# An antibody against a Nocardia peptidase inhibitor

A phenylalanine stood out at this site, on a strand of a peptidase inhibitor family I36 protein from Nocardia, with loops of an antibody Fv gathered around it. Our target sequence may be just one domain of that protein.

The target: MMSVRRILAALTVAAAAATTGTVLYAAPAAAQPCPEGKLCLWVDPDAGGRALTLGAGQNIAGLEQPYFQNVNSLFNNTDENVCFYTDPDFTGDSVGVAGHQFIGDTETELPIGSNISSVRWETC

The starting antibody: VH: QVQLVQSGAEVQKPGASVKVSCKASGYTFSPPDINWVRQATGQGLEWMGWMTPFFGKAGYAQKFQGRVTLTRNTSISTAYMELTSLRSEDTAVYYCATLDFGYPGGLFGFGYWGQGTLVTVSS VL: DIQLTQSPSSLSASVGDSVTITCRASQGISDYLAWYQQRPGKVPEVLIYAASNLESGVPSRFSGSGSGTDFTLTISSLQPEDVATYYCQKYYKGSYTFGQGTRLEIK

A model of the two together, with the target as the first chain:
């Protein structure tokens, strides 16, 4: 019982940056696990397991655990192109993913597999 | 190998609707976005929209908003394009297509195309 | 919606000629532009991505340039197999819009 209330209070405090993270999507079925305007990365195929949510233009020079070299599905729910790299600091092999593309299994669908270490908003 | 197999040719009257299917195979998990593109005889390519099979989310080109609906049935790995209020200028071959991330850059390669479905609208 | 306008709509040239096809976007699209070749009876294939990058396996006589709103595809030393319709395509602001196409014929 107490853990649920602490989680809600923590989310409220984290929403102090609500000017950027509280984009209200107009979607009628708000059951979407990845809000409009976000890039979502999952540790398991088909949007399974823990999710990391990034805003468009939010570059990540080094993914942290559990996502470091362990992104197994992703959804670019933005209008922008994003590039994924095998090494930190936007180096190594890369693949670009267009907006509104869902990759249900990076291991079989991407040339770099799930081996993603950094993310930059660019065409590559 | 990834394959996109479409339903057969259709003949429709003005004012009717048509629904074209696209069965996607060769994916271990949910496929990427299914895009729909049409081409009238001797004319250019027209992108109609995208649909994300896992979420069932769709986005539409402005020209087709209000007349096209993109859906899917995940249990049979099939995407659908429904076009309503048909007119003679809707006569075209309709394609489903997916990106092929094996291309360098990965963003612009509709590398997998269905065989096309001819829709003829005549009185 | 961002519109792409190609010029010319069609052209006829001889083997060995150099031809230039332009694509103009109604708004800036950075380098989010691809060029496609569609041979008669075939599906389109990517030639150029990100405005200027040559796709693997595409002959070096094809080149692309531009950014923002104005883009160019150049085919040097035309070959008979270059008979096709050429399209520019952008992905930007949620759409995969094609240009109207440029039909190339060889005399």
């Amino acid at each position: 019982m107490m853990s649920v209330r602490r989680i809600l209070a923590a989310l409220t405090v984290a929403a102090a940056a609500a000017t950027t993270g509280t984009v209200l999507y107009a979607a009628p079925a708000a059951a979407q696990p990845c809000p409009e305007g976000k890039l979502c990365l999952w540790v398991d195929p088909d949007a399974g397991g823990r999710a990391l949510t990034l805003g468009a233009g939010q570059n990540i020079a080094g993914l942290e655990q559990p996502y470091f070299q362990n992104v197994n599905s992703l959804f670019n729910n933005t209008d922008e192109n994003v590039c994924f790299y095998t090494d930190p600091d936007f180096t190594g092999d890369s693949v670009g993913v267009a907006g509104h593309q869902f990759i249900g299994d990076t291991e079989t669908e991407l040339p770099i597999g799930s081996n993603i270490s950094s993310v930059r908003w660019e065409t590559c | 190998q990834v394959q996109l197999v479409q339903s057969g040719a259709e003949v429709q009257k003005p004012g009717a609707s048509v629904k074209v299917s696209c069965k996607a195979s060769g994916y271990t998990f949910s496929p990427p976005d299914i895009n729909w593109v049409r081409q009238a005889t001797g004319q250019g390519l027209e992108w109609m929209g995208w649909m994300t099979p896992f979420f069932g989310k769709a986005g539409y080109a402005q020209k087709f908003q209000g007349r096209v609906t993109l859906t899917r049935n995940t249990s049979i790995s099939t995407a659908y394009m429904e076009l309503t209020s048909l007119r003679s200028e809707d006569t075209a071959v309709y394609y489903c297509a997916t990106l092929d991330f094996g291309y360098p850059g990965g963003l612009f390669g509709f590398g997998y195309w269905g065989q096309g479905t001819l829709v003829t609208v005549s009185s | 919606d961002i519109q792409l306008t190609q010029s010319p709509s069609s052209l006829s040239a001889s083997v060995g000629d150099s031809v230039t096809i332009t694509c103009r976007a109604s708004q800036g699209i950075s380098d989010y532009l691809a060029w496609y070749q569609q041979r008669p009876g075939k599906v389109p294939e990517v030639l150029i991505y990100a405005a200027s990058n040559l796709e693997s396996g595409v002959p070096s006589r094809f080149s692309g340039s531009g950014s923002g709103t104005d883009f160019t595809l150049t085919i040097s030393s035309l070959q008979p197999e270059d008979v096709a319709t050429y399209y520019c395509q952008k992905y930007y602001k949620g759409s995969y819009t094609f240009g109207q196409g440029t039909r190339l014929e060889i005399k």

Every structure and binding outcome here was computed, and none was measured. Numbering runs sequentially along each chain. Each variant was built on, and compared with, the best design so far, which I'll call the template.

That phenylalanine was the target's Phe102, touched at the start by heavy-chain Ser30, Thr52, Phe54 and Phe55.

## The heavy-chain loops

Changing heavy-chain Leu107 to Thr, in CDR-H3, seemed to help predicted binding. Leucine had rested against the target's Asn81, Gly96, Val97 and Ala98. Threonine instead hydrogen-bonded to the Gly96 backbone, suggesting that a small polar side chain suited this exposed strand. The pose also shifted, bringing heavy-chain Pro32 into a backbone hydrogen bond with the target's Phe102, so the gain may not have been purely local. This became the template.

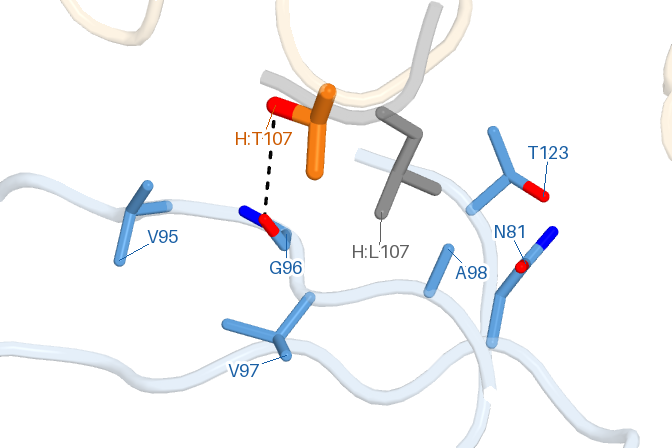
Heavy-chain Leu107 to Thr near target Asn81, Gly96, Val97 and Ala98, with the old side chain gray, the new one orange and target residues blue. Each close-up shows one of several predicted models, with close polar atoms joined by dashes; the text follows the consensus of the predictions, so the two can differ.

Heavy-chain Thr28 to Arg, in CDR-H1, was expected to strengthen the complex. Threonine had hydrogen-bonded to the target's Thr108. Arginine formed salt bridges with the target's Asp46 and Asp105 and a hydrogen bond to the Gly104 backbone. A long, positive side chain plausibly complemented these acidic loops, and we carried it forward.

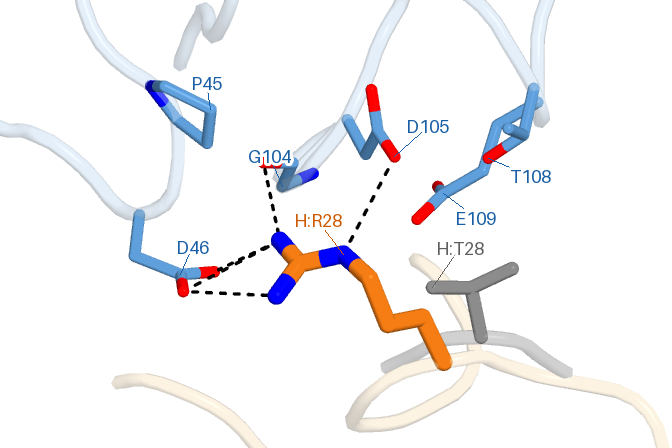
Heavy-chain Thr28 to Arg near target Asp46, Gly104, Asp105 and Thr108.

We tried heavy-chain Phe55 to Trp, in CDR-H2, and binding dropped in the model. Both rings lay against the target's Phe75 and Phe102, so the extra bulk found no new partner. Meanwhile heavy-chain Lys57 lost the target's Phe75, and light-chain Tyr91 lost Asn81 and Ala98. The larger ring may have unsettled the fit, and we kept phenylalanine.

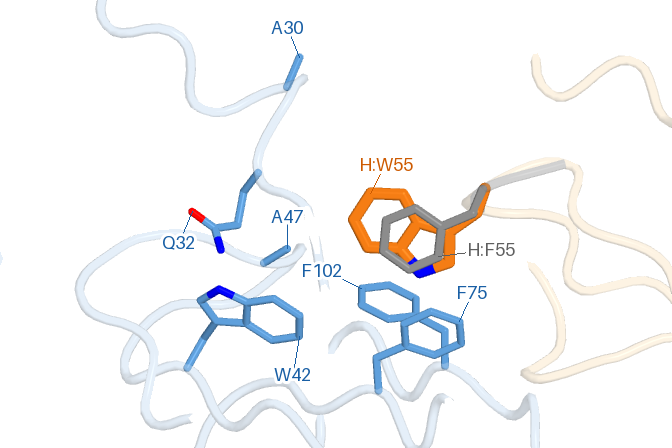
Heavy-chain Phe55 to Trp near target Trp42, Phe75 and Phe102.

Following heavy-chain Gly105 to Met, in CDR-H3, the target was predicted to be bound far worse than by the template. Glycine had made no lasting contact, whereas methionine reached the target's Val95 and Leu110. But heavy-chain Arg28 lost its salt bridge to the target's Asp105, and heavy-chain Pro32 its backbone bond to Phe102. Perhaps the loop needed glycine's flexibility or small size. Glycine stayed.

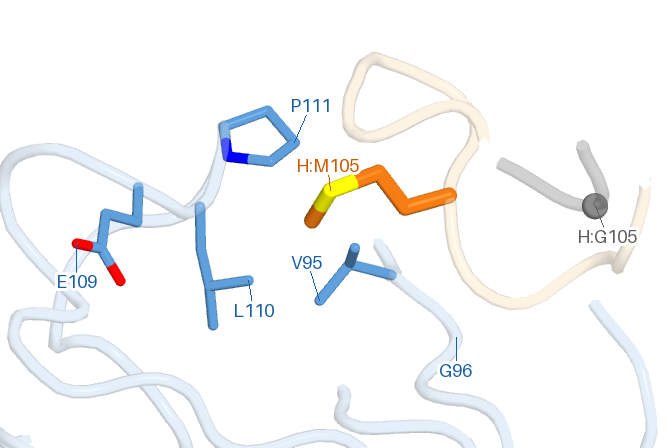
Heavy-chain Gly105 to Met near target Val95 and Leu110, with the old binder laid onto the new pose.

The short version for heavy-chain Phe29 to Tyr together with heavy-chain Thr52 to Val: likely better binding. In CDR-H1, Phe29 had by now only grazed the target's Asp46, while tyrosine lay against Pro45, Asp46 and Asp105. In CDR-H2, Thr52 had touched the target's Phe75 and hydrogen-bonded to the His100 backbone; valine gave up that bond and nestled against Phe75 and Phe102.

Tyrosine's polar tip could suit acidic loops, and valine an aromatic patch, but neither mutation was tested alone. Both entered the template, although heavy-chain Arg28 no longer paired with the target's Asp46.

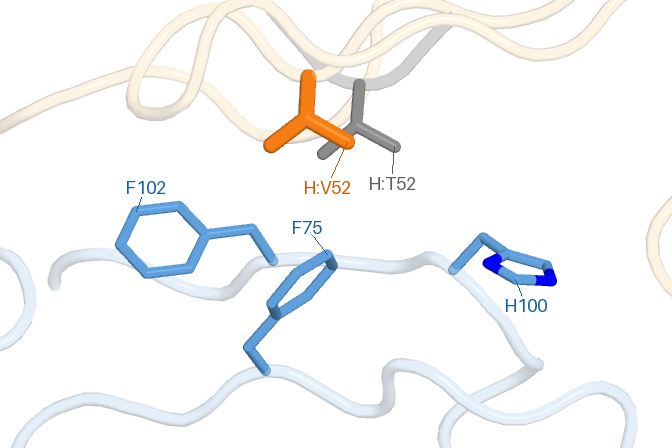
Heavy-chain Thr52 to Val near target Phe75, His100 and Phe102.

## The third loops of both chains

Changing heavy-chain Phe108 to Gln seemed to hurt predicted binding. This CDR-H3 ring had leaned on Thr123, near the target's C-terminus, and glutamine scarcely reached it. Heavy-chain Tyr27 also lost the target's Glu109. A flexible amide was presumably a poor substitute for a broad, nonpolar face, and the template stood.

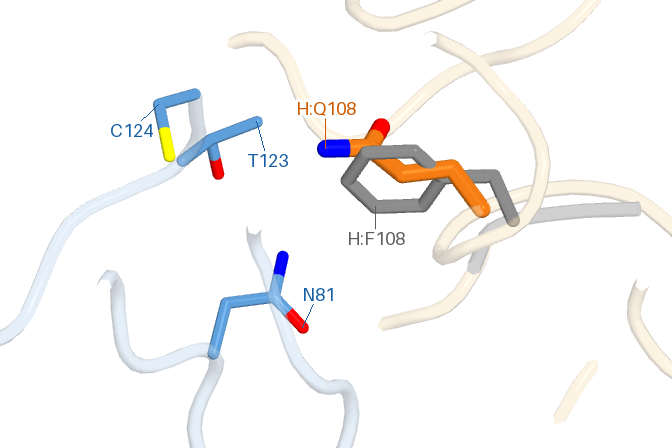
Heavy-chain Phe108 to Gln near target Asn81, Thr123 and Cys124.

Heavy-chain Phe108 to Leu was expected to weaken the complex. Leucine kept the contact with the target's Thr123, but the pose shifted, and heavy-chain Tyr27, Arg28 and Tyr29 let go of the target's Glu109, Thr108 and Pro45, respectively. Hydrophobicity alone apparently wasn't enough. The ring's shape may have helped seat the antibody, and we retained it.

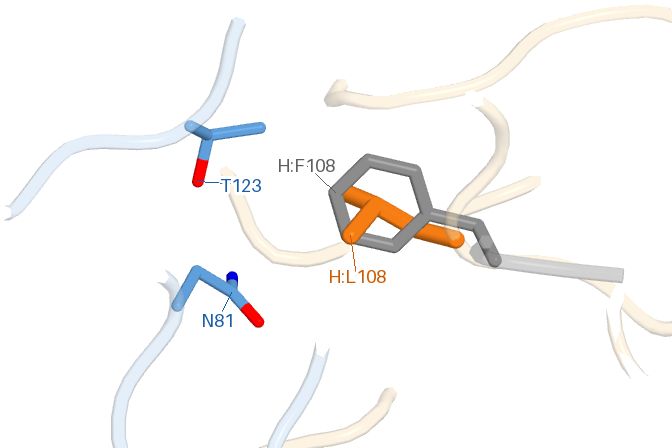
Heavy-chain Phe108 to Leu near target Asn81 and Thr123.

We tried light-chain Gly94 to Tyr, in CDR-L3, and modelled binding fell. Glycine had only brushed the target's Asp79 and His100, and tyrosine pressed against both. However, light-chain Tyr91 lost its contact with the target's Ala98 and its hydrogen bond to the Gly99 backbone. The bulky newcomer probably cost its neighbor more than it contributed, so we set it aside.

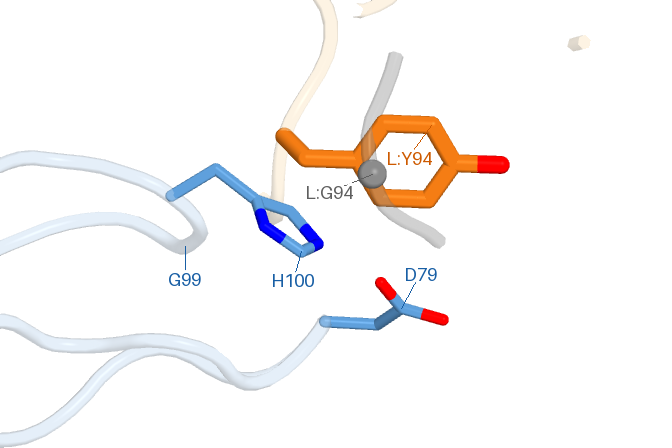
Light-chain Gly94 to Tyr near target Asp79, Gly99 and His100.

Following heavy-chain Leu99 to Pro, in CDR-H3, the target was predicted to be bound better than by the template. Leucine had rested on the target's Gln101, which proline hardly met, while heavy-chain Thr107 gained a contact with the target's Gly96. Those contacts explain little; proline may have steadied the loop in a useful shape. This became the template.

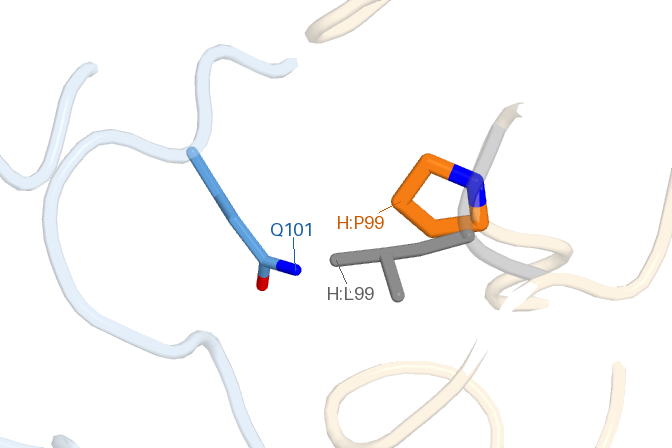
Heavy-chain Leu99 to Pro near target Gln101.

## The aromatic patch and the acidic loops

The short version for heavy-chain Phe55 to Leu: likely worse binding. Phenylalanine now sat among the target's Trp42, Phe75 and Phe102. Leucine held Phe75 and picked up Pro33, but lost the other rings. With tryptophan also disfavored, this cluster appeared to prefer an aromatic ring of phenylalanine's size, and the template kept it.

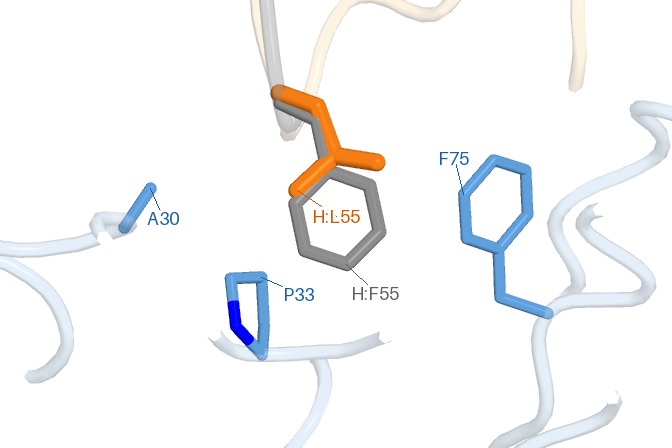
Heavy-chain Phe55 to Leu near target Pro33 and Phe75, with the old binder laid onto the new pose.

Changing heavy-chain Arg28 to Tyr seemed to hurt binding in the prediction. Arginine had formed a salt bridge with the target's Asp105 and touched Thr108. Tyrosine still reached Asp105 but had no charge to offer. Heavy-chain Ser30 also lost its hydrogen bonding to the target's Asp46, and new bonds elsewhere apparently did not compensate. Arginine stayed.

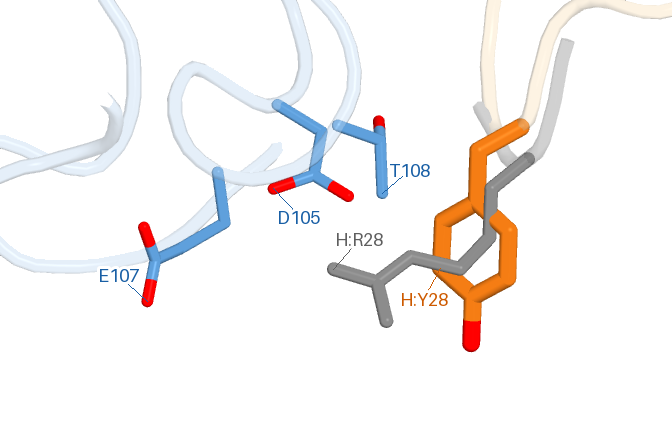
Heavy-chain Arg28 to Tyr near target Asp105, Glu107 and Thr108.

Heavy-chain Arg28 to Thr, restoring the starting residue, was expected to weaken the complex. The short side chain only skimmed the target's Asp105 and Thr108, and no contacts changed elsewhere. That made a cleaner argument for arginine's reach and charge, and we left the template alone.

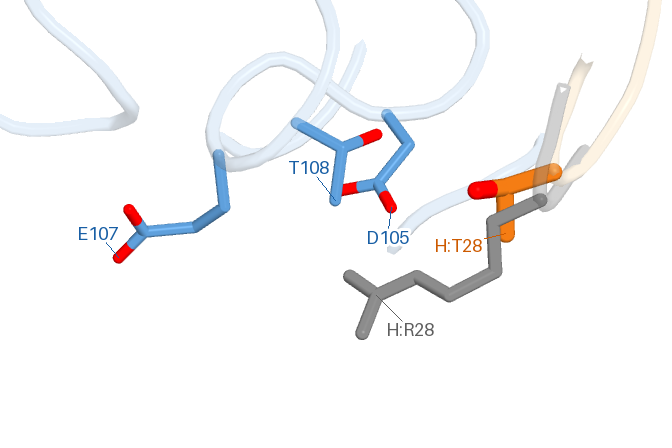
Heavy-chain Arg28 to Thr near target Asp105, Glu107 and Thr108.

We tried heavy-chain Val52 to Ile with heavy-chain Gly102 to Ala, and modelled binding held about steady. Valine had been touching the target's Phe102; isoleucine reached Phe75 too, while heavy-chain Phe55 lost the target's Trp42. In CDR-H3, alanine remained as marginal as glycine beside the target's Glu109 and Pro111. The pair may simply have traded contacts, and neither mutation was adopted.

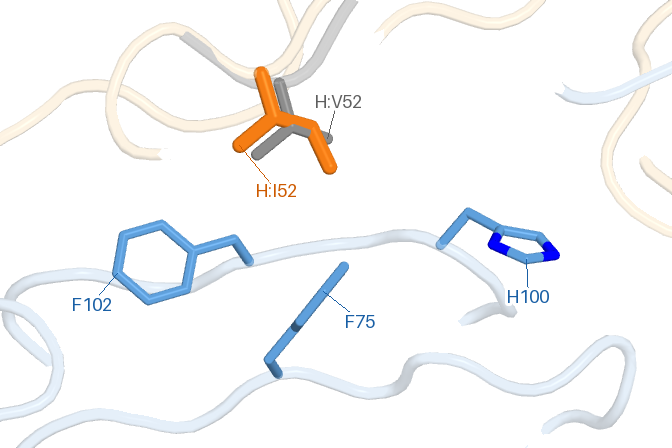
Heavy-chain Val52 to Ile near target Phe75, His100 and Phe102.

## Around the target's central strand

Following light-chain Gly94 to Ala, the target was predicted to be bound about as well as by the template. Alanine made the contact with the target's His100 that glycine had only approached, but light-chain Tyr32 lost its hold on the target's Thr123. A methyl group seemed tolerable where tyrosine's ring had not been. With no clear gain, glycine remained.

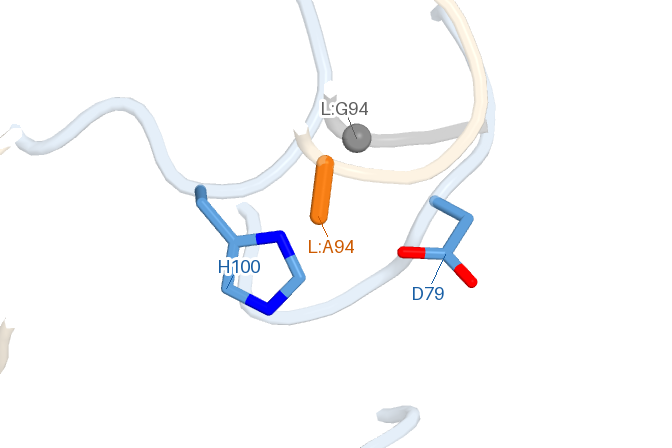
Light-chain Gly94 to Ala near target Asp79 and His100.

The short version for heavy-chain Pro32 to Leu, in CDR-H1: likely far worse binding. Proline had only lightly touched the target's Phe102 and Glu109, and leucine made no stable contact. Yet along the loop, heavy-chain Tyr27 lost the target's Glu109, Arg28 its salt bridge to Asp105, and Ser30 its backbone bond to Asp46. Proline's rigid ring probably held these neighbors in position, and we kept it.

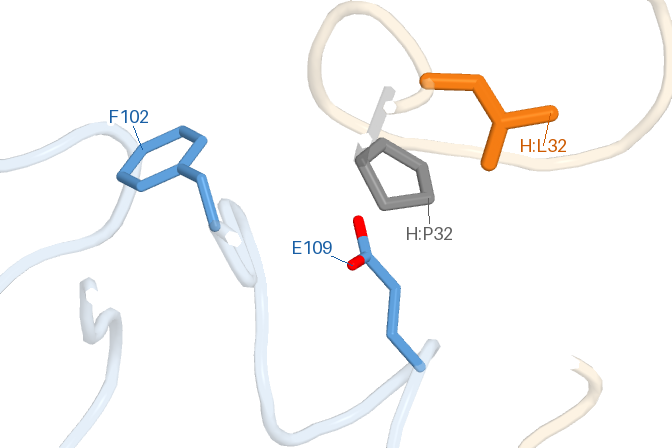
Heavy-chain Pro32 to Leu near target Phe102 and Glu109.

## What this target wants

The best design carried heavy-chain Thr28 to Arg, Phe29 to Tyr, Thr52 to Val, Leu99 to Pro and Leu107 to Thr. It was predicted to bind far better than the starting antibody, with a confidently modelled interface.

Its sequence: VH: QVQLVQSGAEVQKPGASVKVSCKASGYRYSPPDINWVRQATGQGLEWMGWMVPFFGKAGYAQKFQGRVTLTRNTSISTAYMELTSLRSEDTAVYYCATPDFGYPGGTFGFGYWGQGTLVTVSS VL: DIQLTQSPSSLSASVGDSVTITCRASQGISDYLAWYQQRPGKVPEVLIYAASNLESGVPSRFSGSGSGTDFTLTISSLQPEDVATYYCQKYYKGSYTFGQGTRLEIK

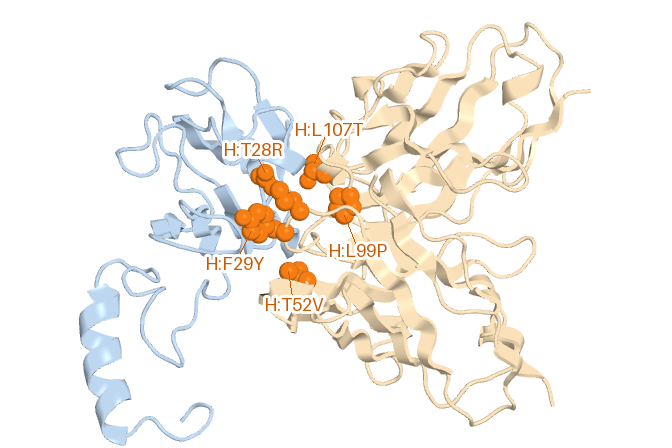
The whole final complex, with the target pale blue, the binder pale orange and side chains that differ from the start as orange spheres.

The predictions favored nonpolar cover for the target's Trp42, Phe75 and Phe102, with phenylalanine at heavy-chain 55, supported by Phe54 and Val52. At the target's acidic loops, they favored heavy-chain Arg28 opposite Asp105, with Tyr29 alongside and Ser30 bonding to Asp46. Valine and tyrosine, remember, earned their places only as a pair.

Along the target's Gly96 to Gln101, small, polar heavy-chain Thr107 was preferred, with light-chain Tyr91 bonding to the target's backbone nearby. Beside the target's Thr123, the preference was for heavy-chain Phe108's ring.

The predictions also favored residues that probably shaped the loops: heavy-chain Pro32, Pro99 and Gly105, and something small at light-chain 94. They argued against removing the charge at heavy-chain 28, resizing the ring at heavy-chain 55, or adding bulk that gained a local contact while pulling established ones apart.